Engineer: The target is a clostridial ferredoxin: MGEKKIKVGLLFPPEKADKPVVTNLVKYNLSFNILKAYISPGKTGTMMMELKGQGEDLDRSLAYLEKEGIQVKVYTDSVIHDEEKCINCGACTAVCPSGALVMNKETWELEFDMDACLLCGHCVRACPARAIKSFDDAVL

The starting nanobody, numbered sequentially along its chain, is: QVQLQESGGGLVQAGGSLRLSCAASGSVSSISVMGWYRQAPGKQREFVAISMKGEPDYAGSVKGRFTISRDNAKNTVYLQMNSLEPEDTAVYYCNVWQDGVRYWGQGTQVTVSA

Structure prediction before any mutation:
């Protein structure tokens, strides 16, 4: 089918933090982009990446990471927005660096574009009503 | 969507064998990666074996004892487990990756008594 784009969280156990994981990903015919990384030798490491390629190549790359002992979470394309808590202040849209969160000017409902999202978490921290939760808190 | 059904778990004595099966159904036409993971009580889920294009691969703790195979016509993956040890006791989960989406089965219990 066509190309897919996914965002993943990786958790490196301490014994894997110094291994050539990124080097071996190139063999899967993917484009990839590191969004965040906290890697130190001998410590648990975390990384958030965007992967783009054919579905089969993505699947093989994710399986490769897990067979090497890396925990993999594929992020869903949803930010969790609690409309009952929301006070419609717009703070989340103001702090979003990529424009992934916008207010629909006709409906005044919050819209979220996962493809544009940088997984930075600014919207979660900015919400005064704590109406926004990030999908990345379950694994990393 | 993909649904996965494991079978073949049970109680076995150390040194014995079991064969697990996992049948995939639903939107299965593009599945190229199927595998097995396990989770012992109080431990994290861990990789056991993977079948993908080319050659299978195994966790070091099971190499030489476990063999993964698949029947692509039936979208079914198998795990032959030989020379079982009490440390192999766990819930075994079938795993499929399809287009960047992970699917799990419900798991099947394998118990190896001393």
């Amino acid at each position: 089918m066509g190309e897919k784009k996914i965002k993943v969280g990786l958790l490196f156990p301490p014994e894997k933090a110094d291994k050539p994981v990124v080097t071996n990903l190139v063999k899967y015919n993917l484009s990839f982009n590191i969004l965040k990384a906290y890697i130190s030798p001998g410590k648990t490491g975390t990384m958030m990446m965007e992967l783009k390629g054919q579905g089969e190549d993505l699947d093989r790359s994710l399986a490769y990471l897990e067979k090497e002992g890396i925990q993999v979470k594929v992020y869903t394309d949803s930010v969790i927005h609690d409309e009952e808590k929301c006070i419609n202040c717009g703070a989340c849209t103001a702090v979003c660096p990529s424009g992934a969160l916008v207010m629909n000017k006709e409906t005044w409902e919050l819209e979220f574009d996962m493809d544009a999202c940088l997984l930075c978490g600014h919207c979660v921290r900015a919400c005064p009503a704590r109406a926004i939760k990030s999908f990345d808190d379950a694994v990393l | 969507q993909v649904q996965l059904q494991e079978s073949g778990g049970g109680l076995v004595q150390a040194g014995g064998s079991l064969r697990l099966s996992c049948a995939a159904s639903g939107s299965v036409s593009s599945i190229s990666v199927m595998g097995w993971y396990r989770q012992a009580p109080g431990k994290q889920r861990e990789f056991v074996a993977i079948s993908m294009k080319g050659e299978p691969d195994y966790a070091g703790s099971v190499k030489g004892r476990f063999t993964i195979s698949r029947d692509n016509a039936k979208n079914t993956v198998y795990l032959q487990m030989n020379s079982l040890e009490p440390e192999d006791t766990a819930v075994y989960y079938c795993n499929v990756w399809q287009d960047g989406v992970r699917y799990w089965g419900q798991g099947t219990q394998v118990t190896v008594s001393a």

Analyst: All structures and binding outcomes here are computational estimates, and none has been measured.

Engineer: The first variant has Q98→L and D99→T in the binder's CDR3. Q98 grazes target D59. D99 rests against target K4 and makes a backbone hydrogen bond to D59, despite their like charges. Should I expect a boost in binding?

Analyst: No, expect no change, so the starting design remains the parent. T99 makes backbone hydrogen bonds to target K4 and D59 and touches G55. Removing the charge repulsion brings no evident gain in this pairing.

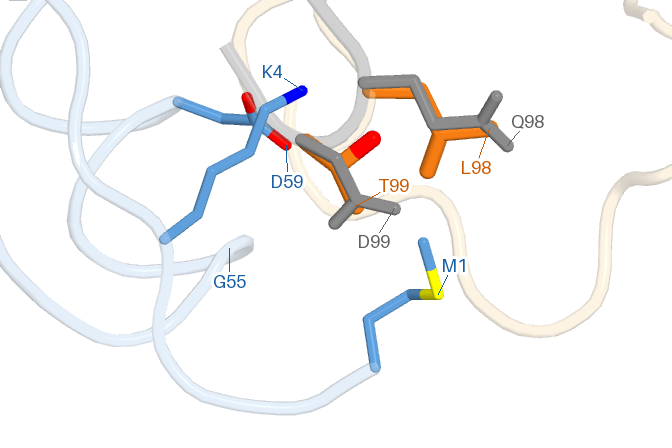
Binder mutations D99→T and Q98→L are shown near target K4, G55 and D59, with old side chains gray, new ones orange and target residues blue. Here and below, any dashes link polar atoms that lie close in one sampled model; some don't hold up in repeat predictions, and the text doesn't count them.

Engineer: Binder D57 in CDR2 forms a salt bridge with target K67, and W97 in CDR3 lies against target D59, L62, A63 and V74. Is D57→W with W97→H affinity-enhancing, affinity-reducing or neutral?

Analyst: Strongly affinity-reducing, by prediction. No reliable pose emerges, so there are no new contacts to read. Losing the salt bridge, the large hydrophobic ring at 97, or both could be responsible.

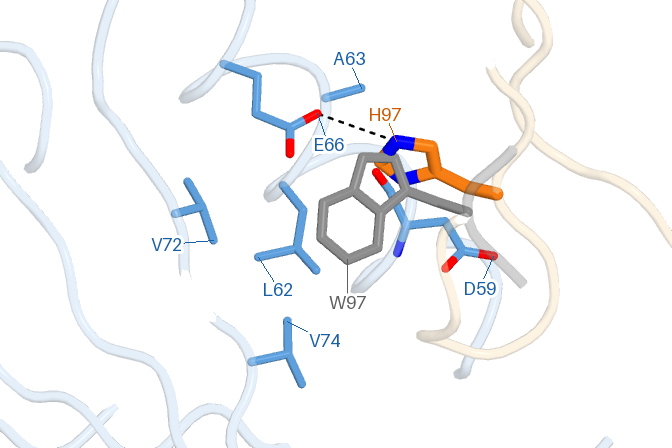
Binder W97→H is shown with target D59, L62, A63 and V74.

Engineer: Take M52→V with W97→F. Binder M52 in CDR2 touches target R60, while W97 covers the patch around target L62. Would this bind weaker than the parent, or stronger?

Analyst: Weaker, the prediction says. V52 still meets target R60, but F97 reaches only D59 and L62, losing A63 and V74. The smaller ring probably covers too little, though M52→V may share the cost.

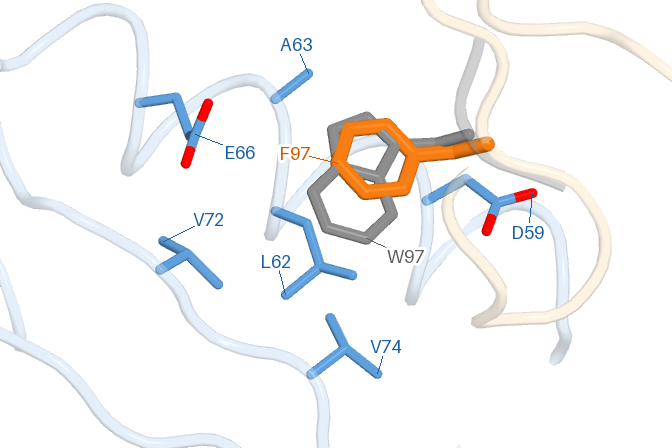
Binder W97→F is shown with target D59, L62, A63 and V74.

Engineer: S29→H in CDR1 and P56→I in CDR2 replace binder residues with no lasting target contact. Does the pair raise, lower or preserve binding?

Analyst: It raises predicted binding, and this variant becomes the parent. Neither new residue holds a contact, but others rearrange. Binder E55 gains a salt bridge to target K27, binder Y37 and I50 move from target E66 and A63 to K67, and binder D99 stops packing against target K4. The benefit seems indirect, perhaps because replacing proline lets CDR2 settle differently, but neither mutation is isolated.

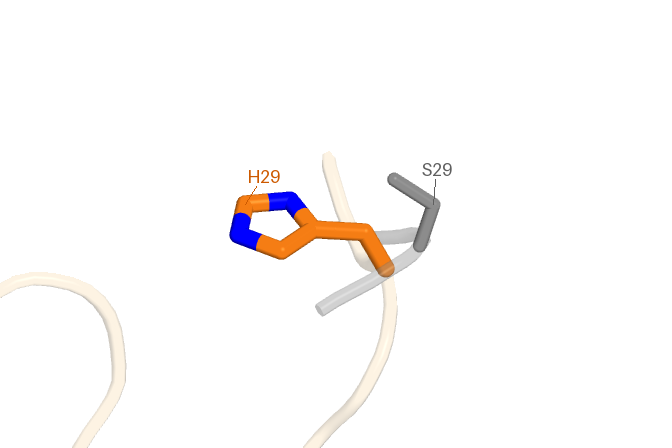
Binder S29→H is shown, with no target residue near enough to draw.

Engineer: Consider S30→N, W97→N and R102→H. Binder S30 has no stable contact. W97 now touches target D59, L62, A63 and V72 and hydrogen-bonds to E66. Binder R102 forms a salt bridge with target E66 and a hydrogen bond to the V72 backbone. Should I expect a boost?

Analyst: No, expect a steep decline. The variant has no trustworthy pose. Asparagine cannot supply tryptophan's broad surface, and histidine is shorter than arginine and mostly uncharged, so two anchors may disappear together.

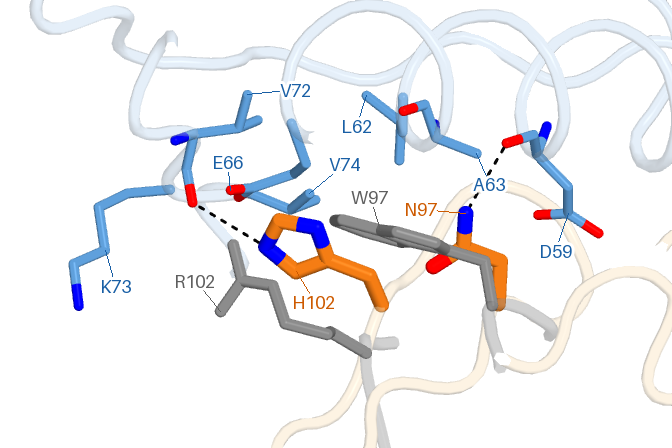
Binder W97→N and R102→H are shown with target L62, E66, V72 and V74.

Engineer: How would you classify V28→H, G100→L and V101→R? Binder V28 and V101 make no persistent contact, and G100 in CDR3 offers only a backbone hydrogen bond to target D59.

Analyst: Affinity-enhancing, as modelled, and all three carry forward into the parent. L100 keeps that bond and adds packing against target I6 and L58, while H28 and R101 find no steady partner. Binder W97 loses its contact with target D59, and binder D99 a salt bridge to target K4. Filling a hydrophobic space plausibly outweighs those losses, although leucine cannot take sole credit.

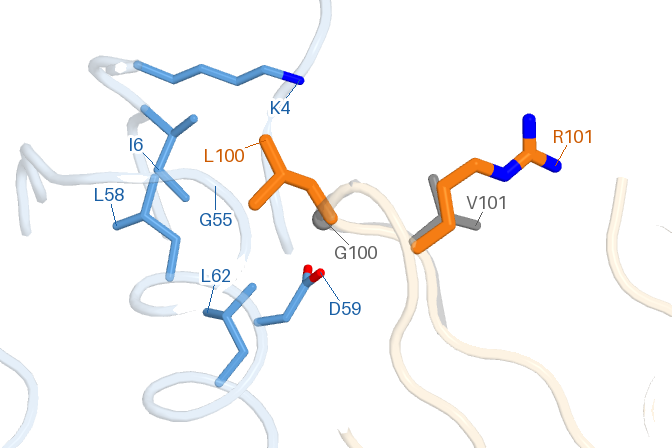
Binder G100→L and V101→R are shown with target I6, L58, D59 and L62.

Engineer: Binder V33 in CDR1 sits against target D59, R60 and A63. Binder E55 pairs with target K27, and binder N95 skims target E66. Would V33→Q, E55→Y and N95→R make binding weaker or stronger?

Analyst: Weaker is the expectation. Q33 loses target D59, and Y55 trades K27 for Y64 and K67. R95 forms a salt bridge with target E66 while binder R102 loses its own, suggesting that the arginines compete for one carboxylate.

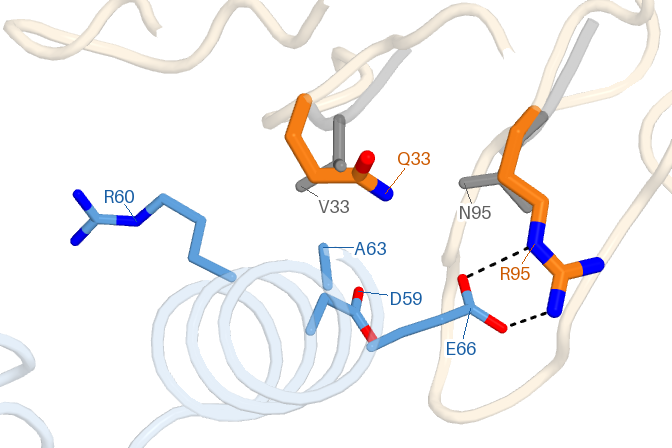
Binder V33→Q and N95→R are shown with target D59, R60, A63 and E66.

Engineer: Binder K53 forms a salt bridge with target E56. Binder Q98 grazes target D59, to which D99 has its backbone bond. Do K53→Y, Q98→N and D99→I raise, lower or preserve binding?

Analyst: They lower predicted binding sharply, and the nanobody shifts on the target. Y53 lies against target E56, D59 and R60, hydrogen-bonding to D59. N98 has no steady contact, and I99 meets target M1. Both binder K53's and E55's salt bridges vanish, and the new arrangement apparently fails to compensate.

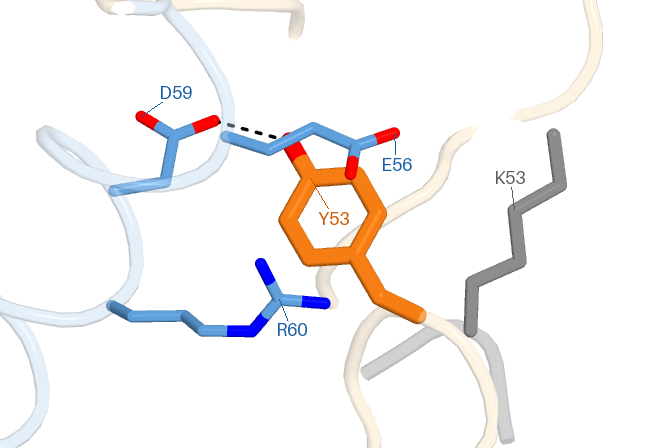
Binder K53→Y is shown near target E56, D59 and R60, with the old binder laid onto the new pose.

Engineer: What about S30→P, V33→A and R102→Q? Binder S30 has no regular partner, V33 touches the target helix at D59, R60 and A63, and R102 holds target E66 and V72. Should I expect a boost?

Analyst: No, expect about the same, so the parent stays. Q102 still hydrogen-bonds to target E66, and P30 makes no steady contact. A33 only brushes target A63, but binder S32 picks up target D59. These polar contacts may offset what is lost.

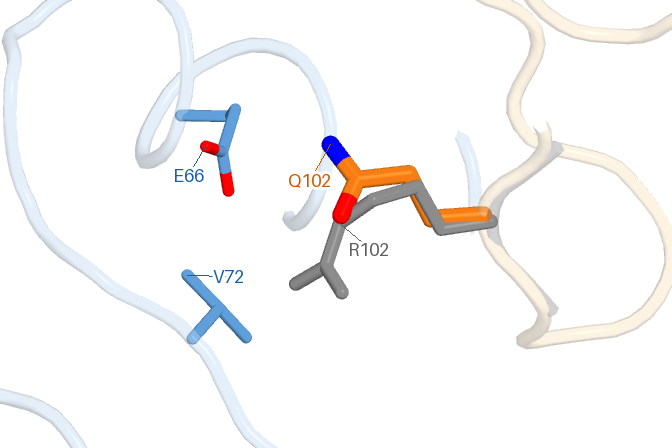
Binder R102→Q is shown with target E66 and V72.

Engineer: Classify V33→S, E55→Q and L100→I. Binder V33 rests on that same helix, E55 pairs with target K27, and L100 contacts target I6 and L58.

Analyst: Neutral in the predictions, so it is not kept. S33 scarcely reaches target A63, Q55 hydrogen-bonds to target Y28, and I100 fits against target I6, L62 and V74 with its backbone bond intact. Isoleucine seems to offer comparable hydrophobic packing.

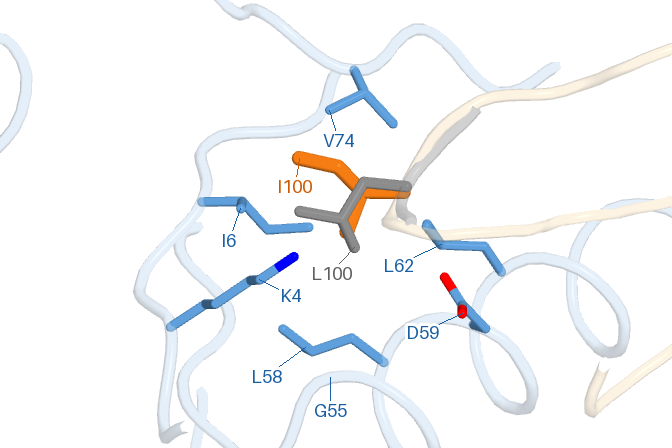
Binder L100→I is shown with target I6, L58, L62 and V74.

Engineer: Binder M52 now nestles against target Y28, R60 and Y64. Binder D99 bonds to target D59, and R102 to target E66 and V72. Would M52→Y, D99→Y and R102→W bind weaker or stronger?

Analyst: Far weaker, by prediction, with no dependable pose. Three bulky aromatics may crowd the interface, but there are no contacts to show which matters.

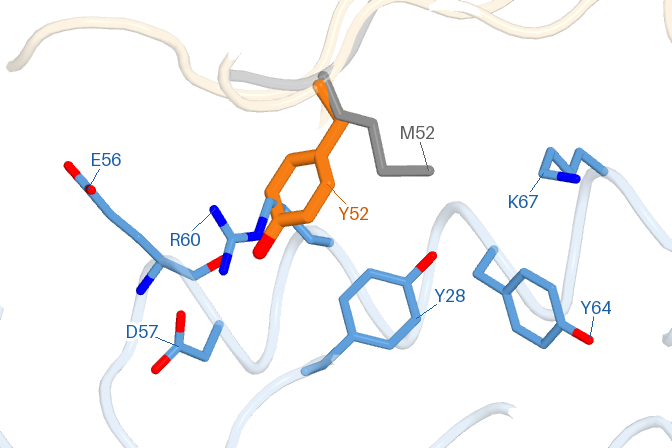
Binder M52→Y is shown near target Y28, R60 and Y64, with the variant laid onto the parent's pose.

Engineer: Binder I50 leans on target K67, and D99 sits near the like-charged target D59 while bonding to it through the backbone. Does I50→V with D99→I raise, lower or preserve binding?

Analyst: It lowers computed binding. V50 hardly reaches target K67, while I99 keeps the backbone bond. Shortening residue 50 may cost packing, or isoleucine may suit the polar surroundings of 99 poorly.

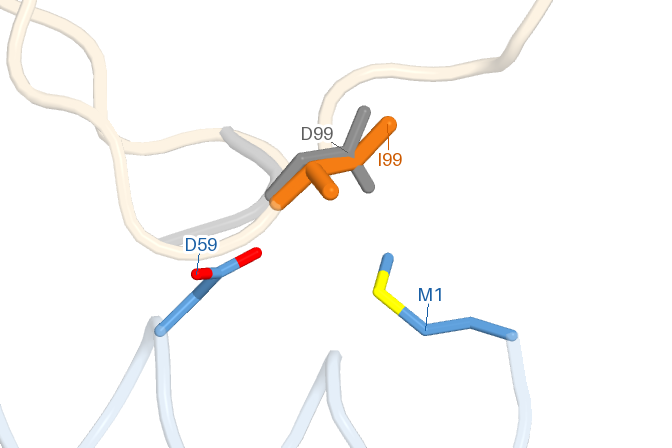
Binder D99→I is shown with target M1 and D59.

Engineer: E55→K replaces the binder's partner for target K27, and L100→Q changes the side chain against target I6 and L58. Should I expect a boost?

Analyst: No, expect no real change, and the parent stands. K55 has no stable contact, which suggests that salt bridge is dispensable. Q100 lies along target I6, L58 and L62 and hydrogen-bonds to K4, D59 and the G55 backbone. Glutamine may suit both the hydrophobic patch and its polar rim, though the two mutations could also be cancelling out.

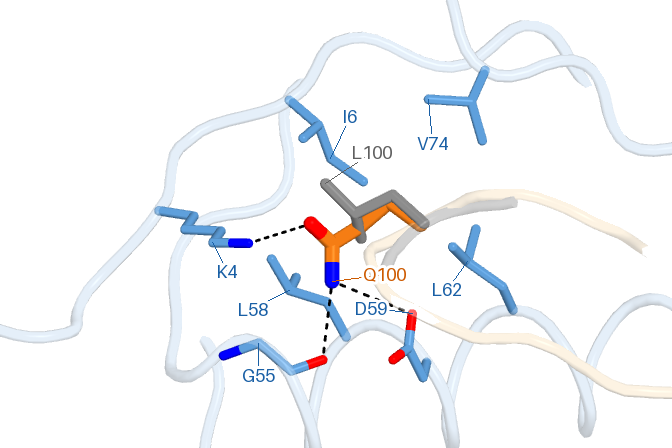
Binder L100→Q is shown with target K4, I6, G55, L58, D59 and L62.

Engineer: How does V33→E with D57→E classify? Binder V33 touches target D59, R60 and A63. Binder D57 packs and pairs with target K67, near target E68.

Analyst: Affinity-reducing, as computed. E33 keeps its contacts but brings a negative charge beside target D59. E57 retains the salt bridge, loses the packing and remains near target E68. Added repulsion is a plausible cause.

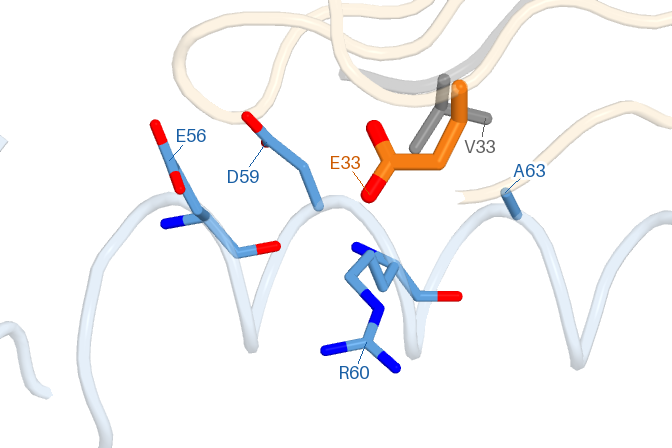
Binder V33→E is shown with target E56, D59, R60 and A63.

Engineer: Take D99→G and R102→Y, where binder D99 has its backbone bond to target D59 and R102 grips target E66 and V72. Weaker than the parent, or stronger?

Analyst: Much weaker, according to the prediction. G99 keeps the backbone bond, but Y102 only skims target E66, and binder W97 loses its hydrogen bond there too. Losing that grip probably hurts, and glycine may also loosen the loop.

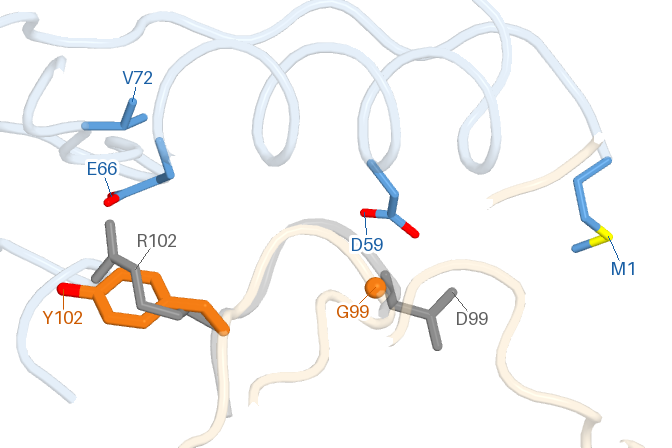
Binder R102→Y and D99→G are shown with target D59, E66 and V72.

Engineer: Binder S32 grazes target E56, M52 contacts target Y28, R60 and Y64, and L100 meets target I6 and L58. Do S32→E, M52→P and L100→F raise, lower or preserve binding?

Analyst: They lower modelled binding. E32 gains a salt bridge to target R60, and F100 spreads over more of the target, including K4 and L62. However, P52 retains only target R60, binder E55 loses target K27, and binder D57 stops packing against target K67. Proline may distort CDR2 enough to outweigh the gains, so phenylalanine itself is not ruled out.

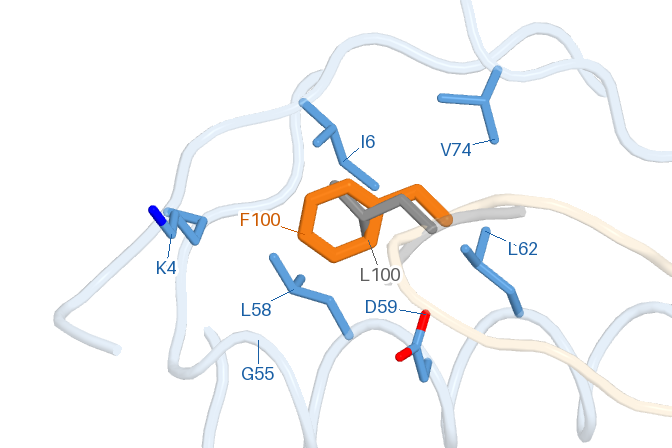
Binder L100→F is shown with target K4, I6, L58, D59 and L62.

Engineer: Which design comes out best overall?

Analyst: The parent carrying V28→H, S29→H, P56→I, G100→L and V101→R. It is predicted to bind far better than the start, with moderate confidence in its interface: QVQLQESGGGLVQAGGSLRLSCAASGSHHSISVMGWYRQAPGKQREFVAISMKGEIDYAGSVKGRFTISRDNAKNTVYLQMNSLEPEDTAVYYCNVWQDLRRYWGQGTQVTVSA

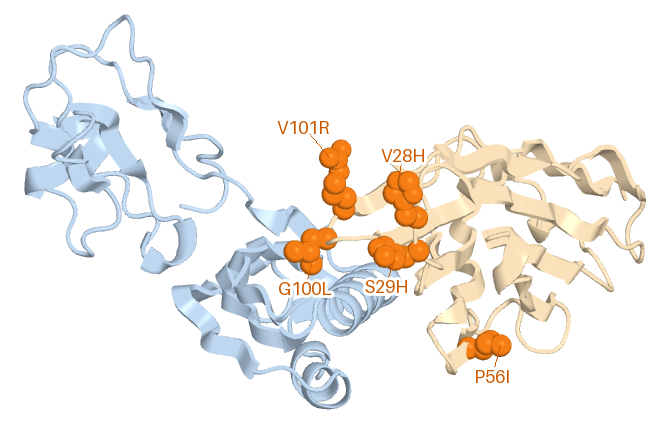
The whole final complex is shown with the target pale blue, the binder pale orange and side chains that differ from the start as orange spheres.

Engineer: What does this target want from a binder?

Analyst: The predictions favor a CDR3 that covers the hydrophobic surface between the target's helix and neighboring strands. That means tryptophan at binder 97, over target L62, A63 and V74, and leucine at 100, against target I6 and L58, with isoleucine or glutamine tolerated there. Binder 102 does best with a polar partner for target E66, either arginine or glutamine.

In CDR2, they favor M52 against target Y28, R60 and Y64, K53 paired with target E56, and I50 and D57 joining framework Y37 and F47 around target K67. Binder 55 appears more forgiving, and 33 accepts small side chains.

They disfavor variants that shrink binder 97, put aromatic rings at 102, place an acid at 33 or proline at 52, or add a competing arginine at 95. No variant replacing binder D99 improves on its parent, despite the nearby like charge. Because every variant combines mutations, each of these preferences remains an inference.